# Editing a helical minibinder against a Eubacteriales sigma factor

The surface this binder covered at the outset was a helical face of a sigma factor from Eubacteriales, where a patch of nonpolar side chains lies among lysines. Sigma factors direct bacterial RNA polymerase to promoters. All structures here were modeled and all binding effects are predictions, not measurements.

Target sequence (possibly one domain of the protein): MNLQEMVKICKTDKNAQWLLWEELKQSRYYCYRTLAKFTNDYDDLEQEAYILFSKSLEKYSDDKQTTFKTYYIKNLVNLIKTANRTARRRESHVNLLQQDQLYCLENKITSLGDMTSEEHILGELYVQKIIDKLSPSNQKLLKQLIQEDKRIIDISREEGISYTKLDSQKRRLIEKILKIIDEK

Starting binder, 89 residues: MSSSTSEVYLEVIAELIAFEGEGGIIGLIDVEEFRRFLEKAIERLEREAESEEFKRLLKEAREELSSAKDVYDANDLRMTLIRYAGFFL

Predicted structure:
Amino acid sequence: MNLQEMVKICKTDKNAQWLLWEELKQSRYYCYRTLAKFTNDYDDLEQEAYILFSKSLEKYSDDKQTTFKTYYIKNLVNLIKTANRTARRRESHVNLLQQDQLYCLENKITSLGDMTSEEHILGELYVQKIIDKLSPSNQKLLKQLIQEDKRIIDISREEGISYTKLDSQKRRLIEKILKIIDEK
Amino acid sequence: MSSSTSEVYLEVIAELIAFEGEGGIIGLIDVEEFRRFLEKAIERLEREAESEEFKRLLKEAREELSSAKDVYDANDLRMTLIRYAGFFL
Repeated sequence: MNLQEMVKICKTDKNAQWLLWEELKQSRYYCYRTLAKFTNDYDDLEQEAYILFSKSLEKYSDDKQTTFKTYYIKNLVNLIKTANRTARRRESHVNLLQQDQLYCLENKITSLGDMTSEEHILGELYVQKIIDKLSPSNQKLLKQLIQEDKRIIDISREEGISYTKLDSQKRRLIEKILKIIDEK
Repeated sequence: MSSSTSEVYLEVIAELIAFEGEGGIIGLIDVEEFRRFLEKAIERLEREAESEEFKRLLKEAREELSSAKDVYDANDLRMTLIRYAGFFL
């Protein structure tokens, strides 16, 4: 059965809407696993995705060059992107940063508390060695990003520094930290 | 809403995810059609990529596409492209 033919039937048949929804399940869960960085429990996402499905059916036009499946998945990708951004704003340690190498450094620092007294002291000295190699400007930026949970746009707005200048500084800071770590 | 991921970027990700073979069977896809689809997707992602790291990954993906032997190699690359694009989304 052609999925596009199902969409036409869905405008007049509620059972067809359920069948179309089930046909999209594999694609929805693939989106969740691949793109949703703020949760491993997809029940809330599934609920929002269904609301979006209903709205997408109402707005979709048969004269579009794209299929309903592609149209809906585009809307779902955007919904997940927005949810990722909202979750990042609410948490001091945004999960999206775990793929950012700066977040990996933060995790190494915070995990030192699980070590023995000797390992804890050595870990603190290692972290201090990294910090001591950074300029005062870079130490401030690192503090703003990790401890104060600020985004580059927030810092730019608060301090009147151009976004582009701050973003370049962030990239160079990350590169320097990784080089220090890789020196072993 | 004015701040934005490009509509093209979202569209490419959606097309990669929505792609499936005839009747949902990858093995029934024409290899040259699949390669052409992926080449176009890579080109569109290259135009949207902002980071040098993403651009480097896309260059590697283009090289992998040229050496893909069958639809299963191409599908592995499709899955890789979705992961890259999702990481930078």

In the starting model, binder helix 1 laid L10, I13, A14 and I17 along target I73, K74 and V77, while helix 4 reached target Y30 and K37. A script chose the edits, and each round was built on the current lead, which was replaced only when a variant beat it.

## Round 1: E60M

Computed against the starting binder, E60M was negative for binding. E60, on helix 3, had no stable partner. The methionine leaned against target Y103 in a shifted pose, where binder E11 also paired with target K74 and binder A18 reached target T70. These added contacts did not explain the setback, and the edit was dropped.

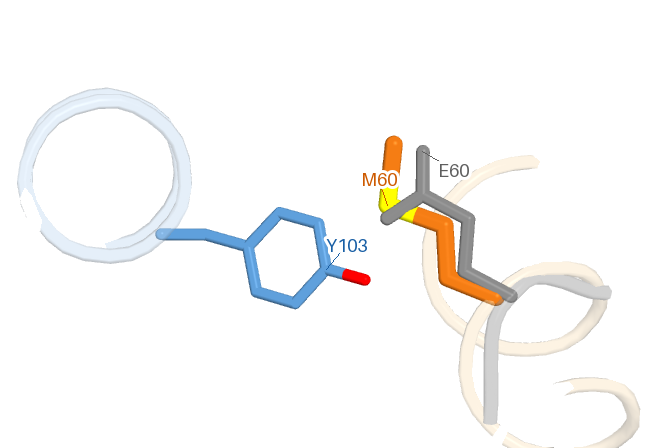
E60M near target Y103, with the old binder laid onto the new pose; in close-ups the old side chain is gray, the new one orange and target residues blue. In every panel, a dashed line is a polar contact in that particular model; some don't hold up in repeat predictions, and the text doesn't count them.

## Round 2: A18W + M79L + I82M

With A18W + M79L + I82M, the binder was predicted to bind far less strongly. No reliable pose emerged. A18 had rested against target K69 from helix 1, while on helix 4, I82 had leaned on target Y30 and M79 had only grazed it. Tryptophan may have been too bulky for an alanine's space, but the three edits could not be separated.

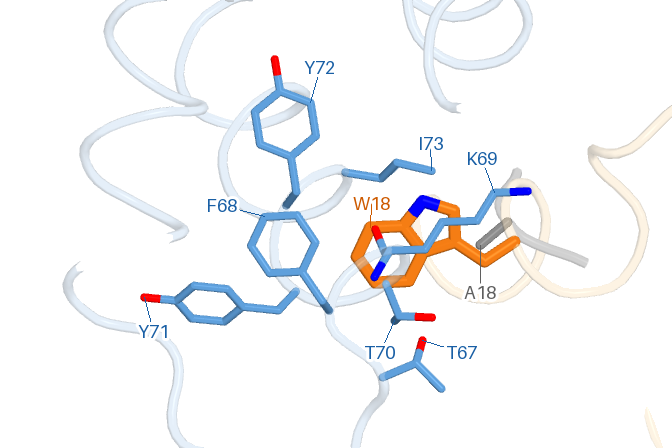
A18W laid onto the earlier pose, beside target K69, T70 and I73.

## Round 3: E7D + I17A

Upon E7D + I17A, the complex was predicted to form much less readily. The model could not place the binder with confidence. Both edits shortened helix 1 side chains: E7 had made a salt bridge with target K74, and I17 had nestled against target Y30, C31 and I73. Alanine probably left that nonpolar patch underfilled, and aspartate may have fallen short of the lysine.

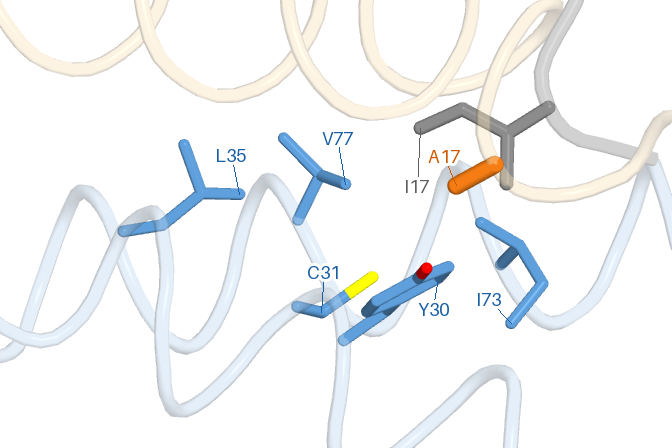
I17A with target Y30, C31, L35, I73 and V77.

## Round 4: E64D

E64D seemed to diminish predicted affinity. Neither glutamate nor aspartate at this helix 3 position kept a lasting contact with the target. The pose moved, but the contacts offered no reason for the loss.

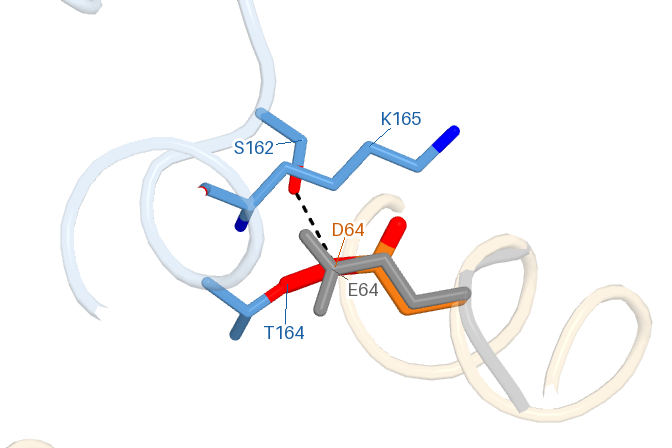
E64D near target S162, T164 and K165, with the old binder laid onto the new pose.

## Round 5: E7P + L10R

What E7P + L10R did to predicted binding was reduce it sharply. The binder's placement became uncertain. Proline removed the acid that had paired with target K74, and it tends to disrupt helices. L10 had been tucked against target K74, V77 and N78, so arginine would have brought positive charge to a partly nonpolar spot beside a lysine. Either could have been enough.

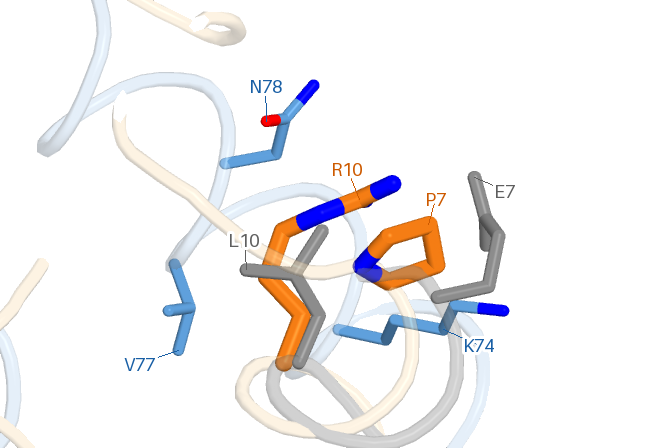
E7P + L10R laid onto the earlier pose, with target K74, V77 and N78.

## Round 6: T5Q + I13W + G86W

When introduced into the binder, T5Q + I13W + G86W severely impaired predicted binding. There was no trustworthy pose to inspect. T5 on helix 1 had been free of the target, but nearby I13 had touched target V77, and the backbone of G86 on helix 4 had hydrogen-bonded to target K37. Crowding by one or both tryptophans was a plausible cause.

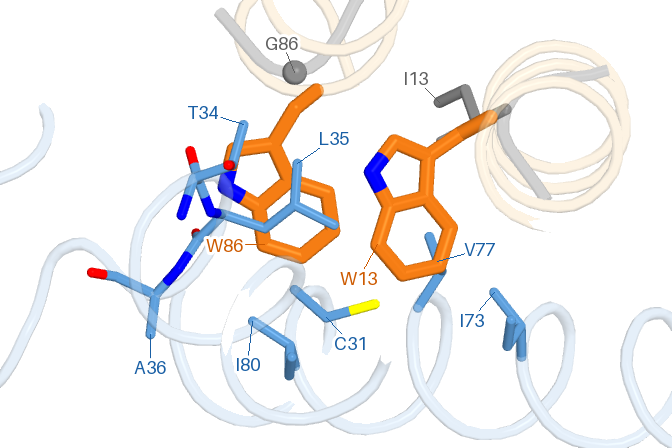
I13W + G86W laid onto the earlier pose, with target T34, L35, I73 and V77.

## Round 7: E60M + M79E

Computed against the current lead, still the starting binder, E60M + M79E was positive for binding. The pose shifted, and position 60, previously unpartnered, now set its methionine against target I153 and Y163. Like the methionine before it, E79 only brushed target Y30, but it also came near target R171.

Since E60M alone had lost ground, M79E made the difference in this background, perhaps by drawing helix 4 toward the arginine. The contacts gained by binder E11 and A18 had also appeared in round 1, so they did not account for the reversal. Both edits were carried forward.

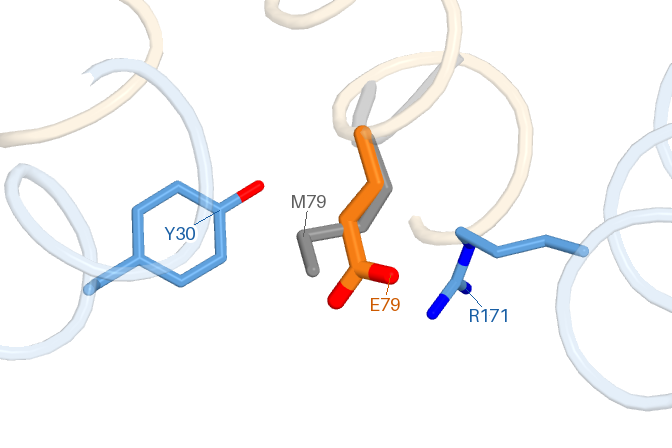
M79E with target Y30 and R171, with the old binder laid onto the new pose.

## Round 8: A14D + L89Y

Edited by A14D + L89Y, the current lead was expected to bind much less strongly. The modeled pose was no longer dependable. A14 had fitted against target I73 and K74, where aspartate would probably have buried a charge, even with the lysine close by. L89, at the binder's C-terminus, had lain against target K81, and the tyrosine's share of the loss was unknown.

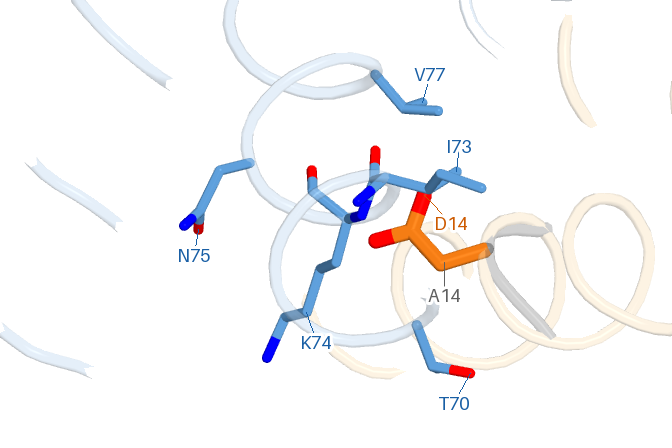
A14D laid onto the earlier pose, with target T70, I73, K74 and V77.

## Round 9: F87I

Upon F87I, the modeled complex formed less readily. In the current lead, F87 near the end of helix 4 rested on target L96, whereas isoleucine hardly reached it. Being hydrophobic was apparently not enough here, and the ring's reach may have mattered.

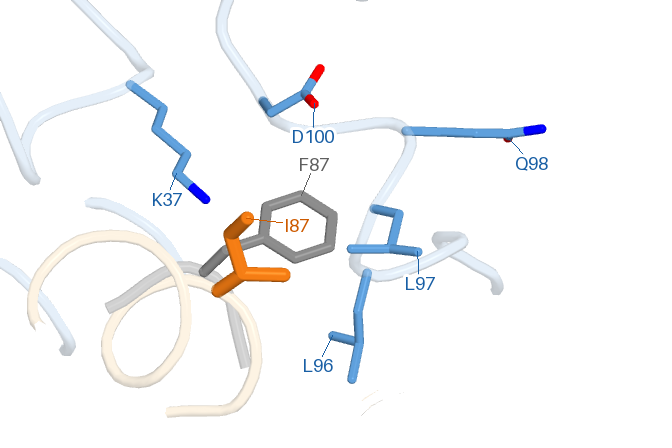
F87I with target K37, L96 and L97.

## Round 10: E20Y + E53K + E64L

E20Y + E53K + E64L seemed to diminish predicted affinity greatly. The variant found no convincing pose. E20, in the loop after helix 1, had formed a salt bridge with target K69, while E53 on helix 3 had no regular partner. E64, idle in the starting pose, had by now been hydrogen-bonding to target S162 and the Y163 backbone, which a leucine side chain cannot do. Removing three acids may also have weakened attraction to this basic surface.

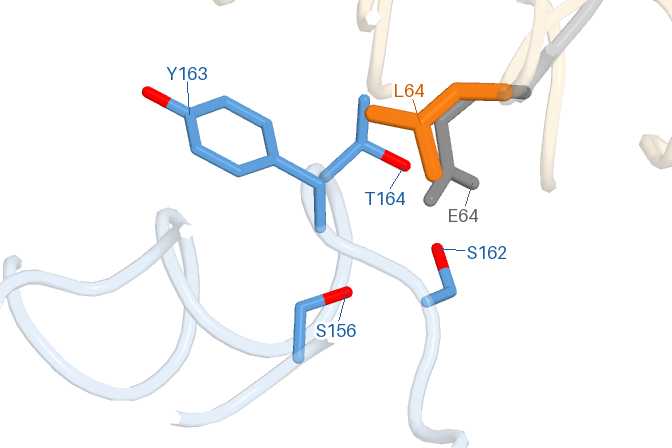
E64L laid onto the earlier pose, with target S162, Y163 and T164.

## Round 11: E64Y

What E64Y did to computed binding was reduce it heavily. Glutamate had lain along target S162, Y163 and T164, but tyrosine instead met target H120 and I121 in a displaced pose. Binder L10 lost target K74, binder M60 lost target I153, and binder D73 lost its salt bridge with target K165. This single edit suggested that the polar site could not accommodate a large ring.

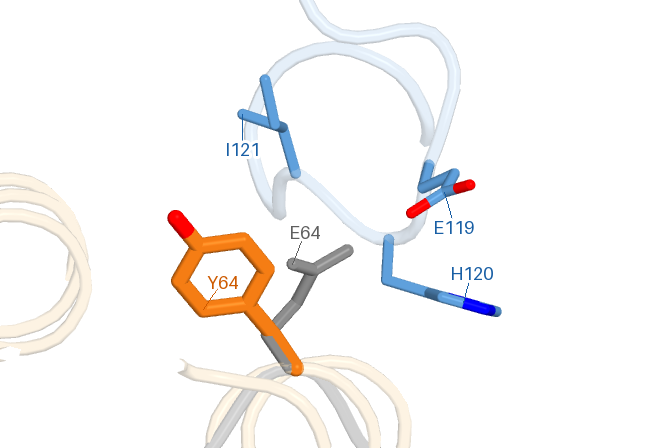
E64Y with target E119, H120 and I121, with the old binder laid onto the new pose.

## Round 12: A14E + L57Y

Introduced into the current lead, A14E + L57Y badly impaired predicted binding. Where the binder sat was left in doubt. As in round 8, an acid replaced the alanine facing target I73 and K74, consistent with that spot needing something small and nonpolar. However, L57 on helix 3 had been touching target Y163, and enlarging it could also have hurt.

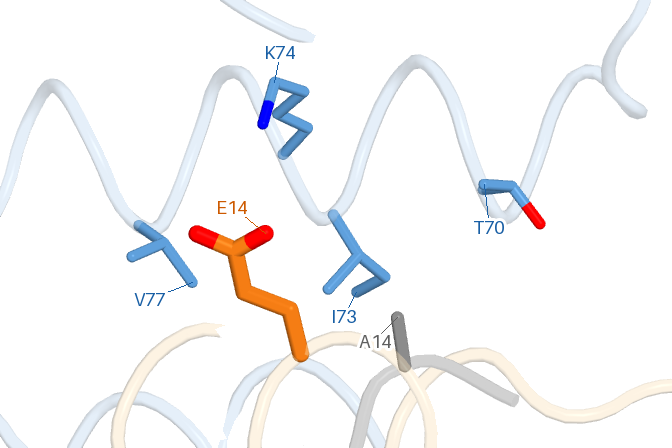
A14E with target T70, I73, K74 and V77.

## Round 13: E7R + R83I + L89D

Computed against the current lead, E7R + R83I + L89D was strongly negative for binding. No pose could be trusted. E7R put a like charge opposite target K74, and L89D removed the leucine lying on target K81. R83I, on helix 4, relieved a possible repulsion from target R171 but gave up a salt bridge with target D167. The damage could not be assigned to one edit.

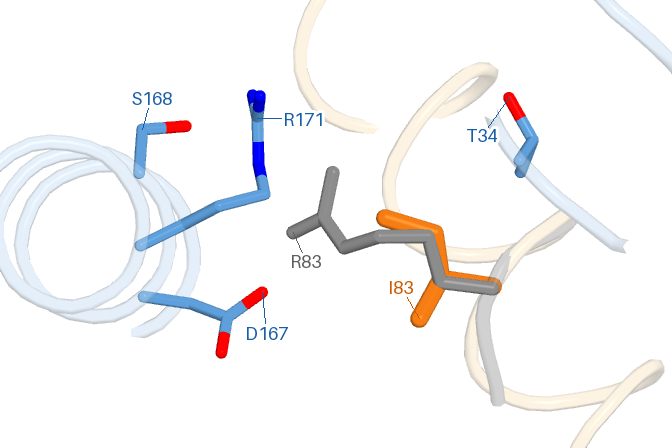
R83I laid onto the earlier pose, with target T34, D167, S168 and R171.

## Round 14: E20Y + R56L + E64S

With E20Y + R56L + E64S, the binder was predicted to bind far less strongly. Y20 merely skimmed target K69, where glutamate had made a salt bridge. On helix 3, L56 reached target I153, whereas arginine had had no partner. S64 hydrogen-bonded to target S162 and T164 but lost glutamate's contacts with target Y163. The new contacts may not have made up for losing two acids.

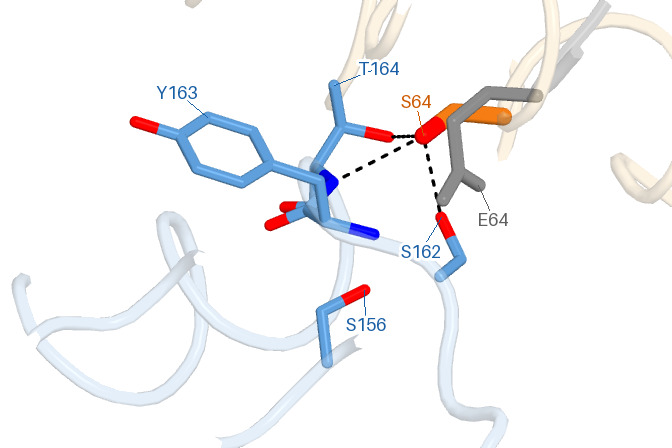
E64S with target S162, Y163 and T164.

## Round 15: S6E

Upon S6E, the complex was predicted to form more readily. S6, early in helix 1, had hydrogen-bonded to target K81. The longer, charged glutamate formed salt bridges with target K81 and R85. That pairing apparently outweighed losses elsewhere, between binder E64, D73 and Y84 and target T164, K165 and Y163, respectively. S6E joined the current lead.

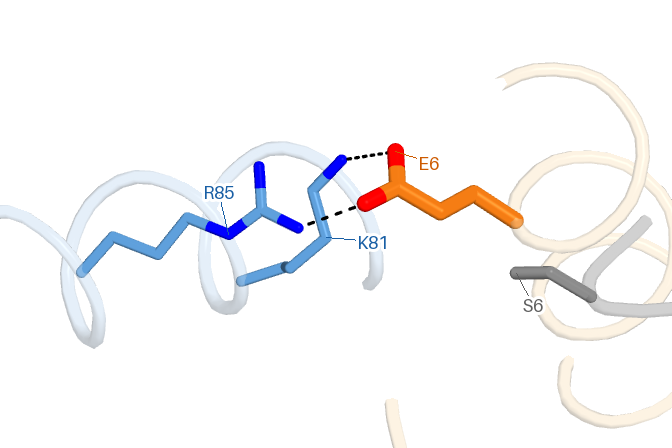
S6E with target K81 and R85.

## Round 16: E11D + S67E + F87Y

E11D + S67E + F87Y seemed to enhance predicted affinity. D11 on helix 1 preserved glutamate's salt bridge with target K74, and position 67 on helix 3 remained without a stable partner. F87 had most recently rested on target L97, and tyrosine covered both L96 and L97, fitting the idea that a ring suited this position. Binder R83 also settled against target R171, and binder Y84 regained its hydrogen bond to target Y163. All three edits were kept, with no way to divide the credit.

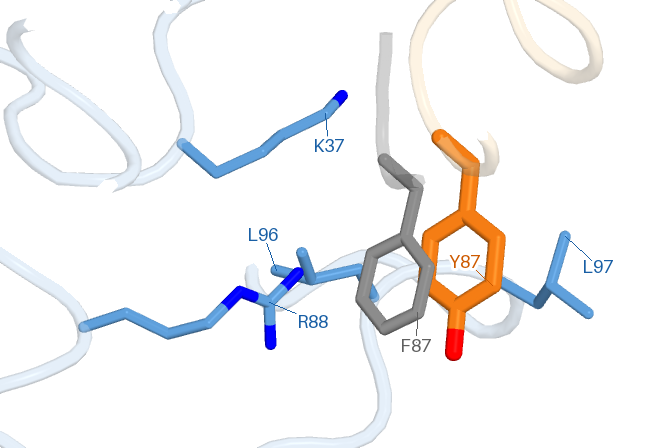
F87Y with target K37, R88, L96 and L97.

## Round 17: E64D + T80S + Y84L

What E64D + T80S + Y84L did to predicted binding was improve it. D64 hydrogen-bonded to target S162 and T164 and added a salt bridge with target K165, giving up glutamate's bond to the Y163 backbone. On helix 4, T80 had only grazed the target, but S80 hydrogen-bonded to target D167, S168, R171 and the T164 backbone. L84 stayed against target Y163, without tyrosine's hydrogen bond or its contact with target L97.

The pose shifted too: binder E53 paired with target R157, binder M60 traded target Y163 for I161, and binder Y87 left target L96. Smaller side chains may have let the helices seat closer. E64D had hurt in round 4, when it had no partner, so its value likely depended on the pose and accompanying edits. All three were carried forward.

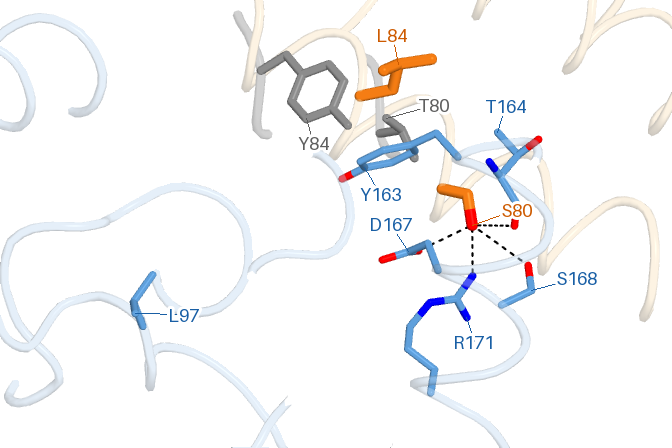
T80S + Y84L with target Y163, T164, D167, S168 and R171.

## Round 18: M60E + R83I

When introduced into the current lead, M60E + R83I greatly impaired predicted binding. M60 had lain against target I161 and S162, while glutamate scarcely met the surface. R83 had leaned on target T34 and Y163 and paired with target D167, and isoleucine kept only glancing contacts. Salt bridges from binder E53, D64 and D73 also disappeared, while binder D76 and F88 gained contacts with target S168 and I153. Either edit may have loosened this region, and neither was kept.

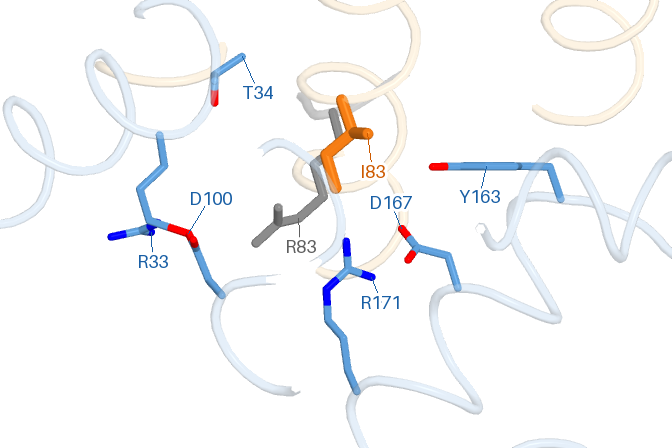
R83I with target T34, Y163, D167 and R171.

## The best design and what the target favors

The round 17 design was best overall, with a confidently modeled interface and far better predicted binding than the start. It carried S6E + E11D + E60M + E64D + S67E + M79E + T80S + Y84L + F87Y.

Final sequence: MSSSTEEVYLDVIAELIAFEGEGGIIGLIDVEEFRRFLEKAIERLEREAESEEFKRLLKMAREDLSEAKDVYDANDLRESLIRLAGYFL

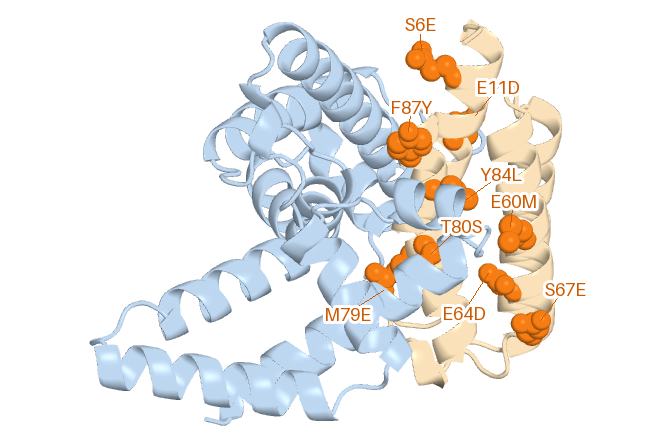
The whole final complex, with the target pale blue, the binder pale orange and side chains that differ from the start as orange spheres.

The predictions favored keeping binder L10, I13, A14 and I17 as a close nonpolar fit against target Y30, C31, I73 and V77, with I82 also on target Y30. Acids belonged around that core: binder E6 facing target K81 and R85, E7 and D11 facing K74, and E20 facing K69.

At the target's second patch, the models favored acids again: binder E53 at target R157, D64 and E67 at K165, and D73, D76 and E79 along R171 and R172. Among them sat binder M60 against target I161, a small hydrogen-bonding S80, L84 against target Y163, and R83 paired with target D167. Position 87 favored an aromatic ring, which ended up against target I153 and R157.

The clearest things to avoid, according to single-edit predictions, were tyrosine at binder position 64 and isoleucine at 87. Combined edits also argued, less specifically, against adding bulk or charge to the nonpolar face of helix 1, shrinking I17, replacing R83, or removing acids that faced the target's lysines.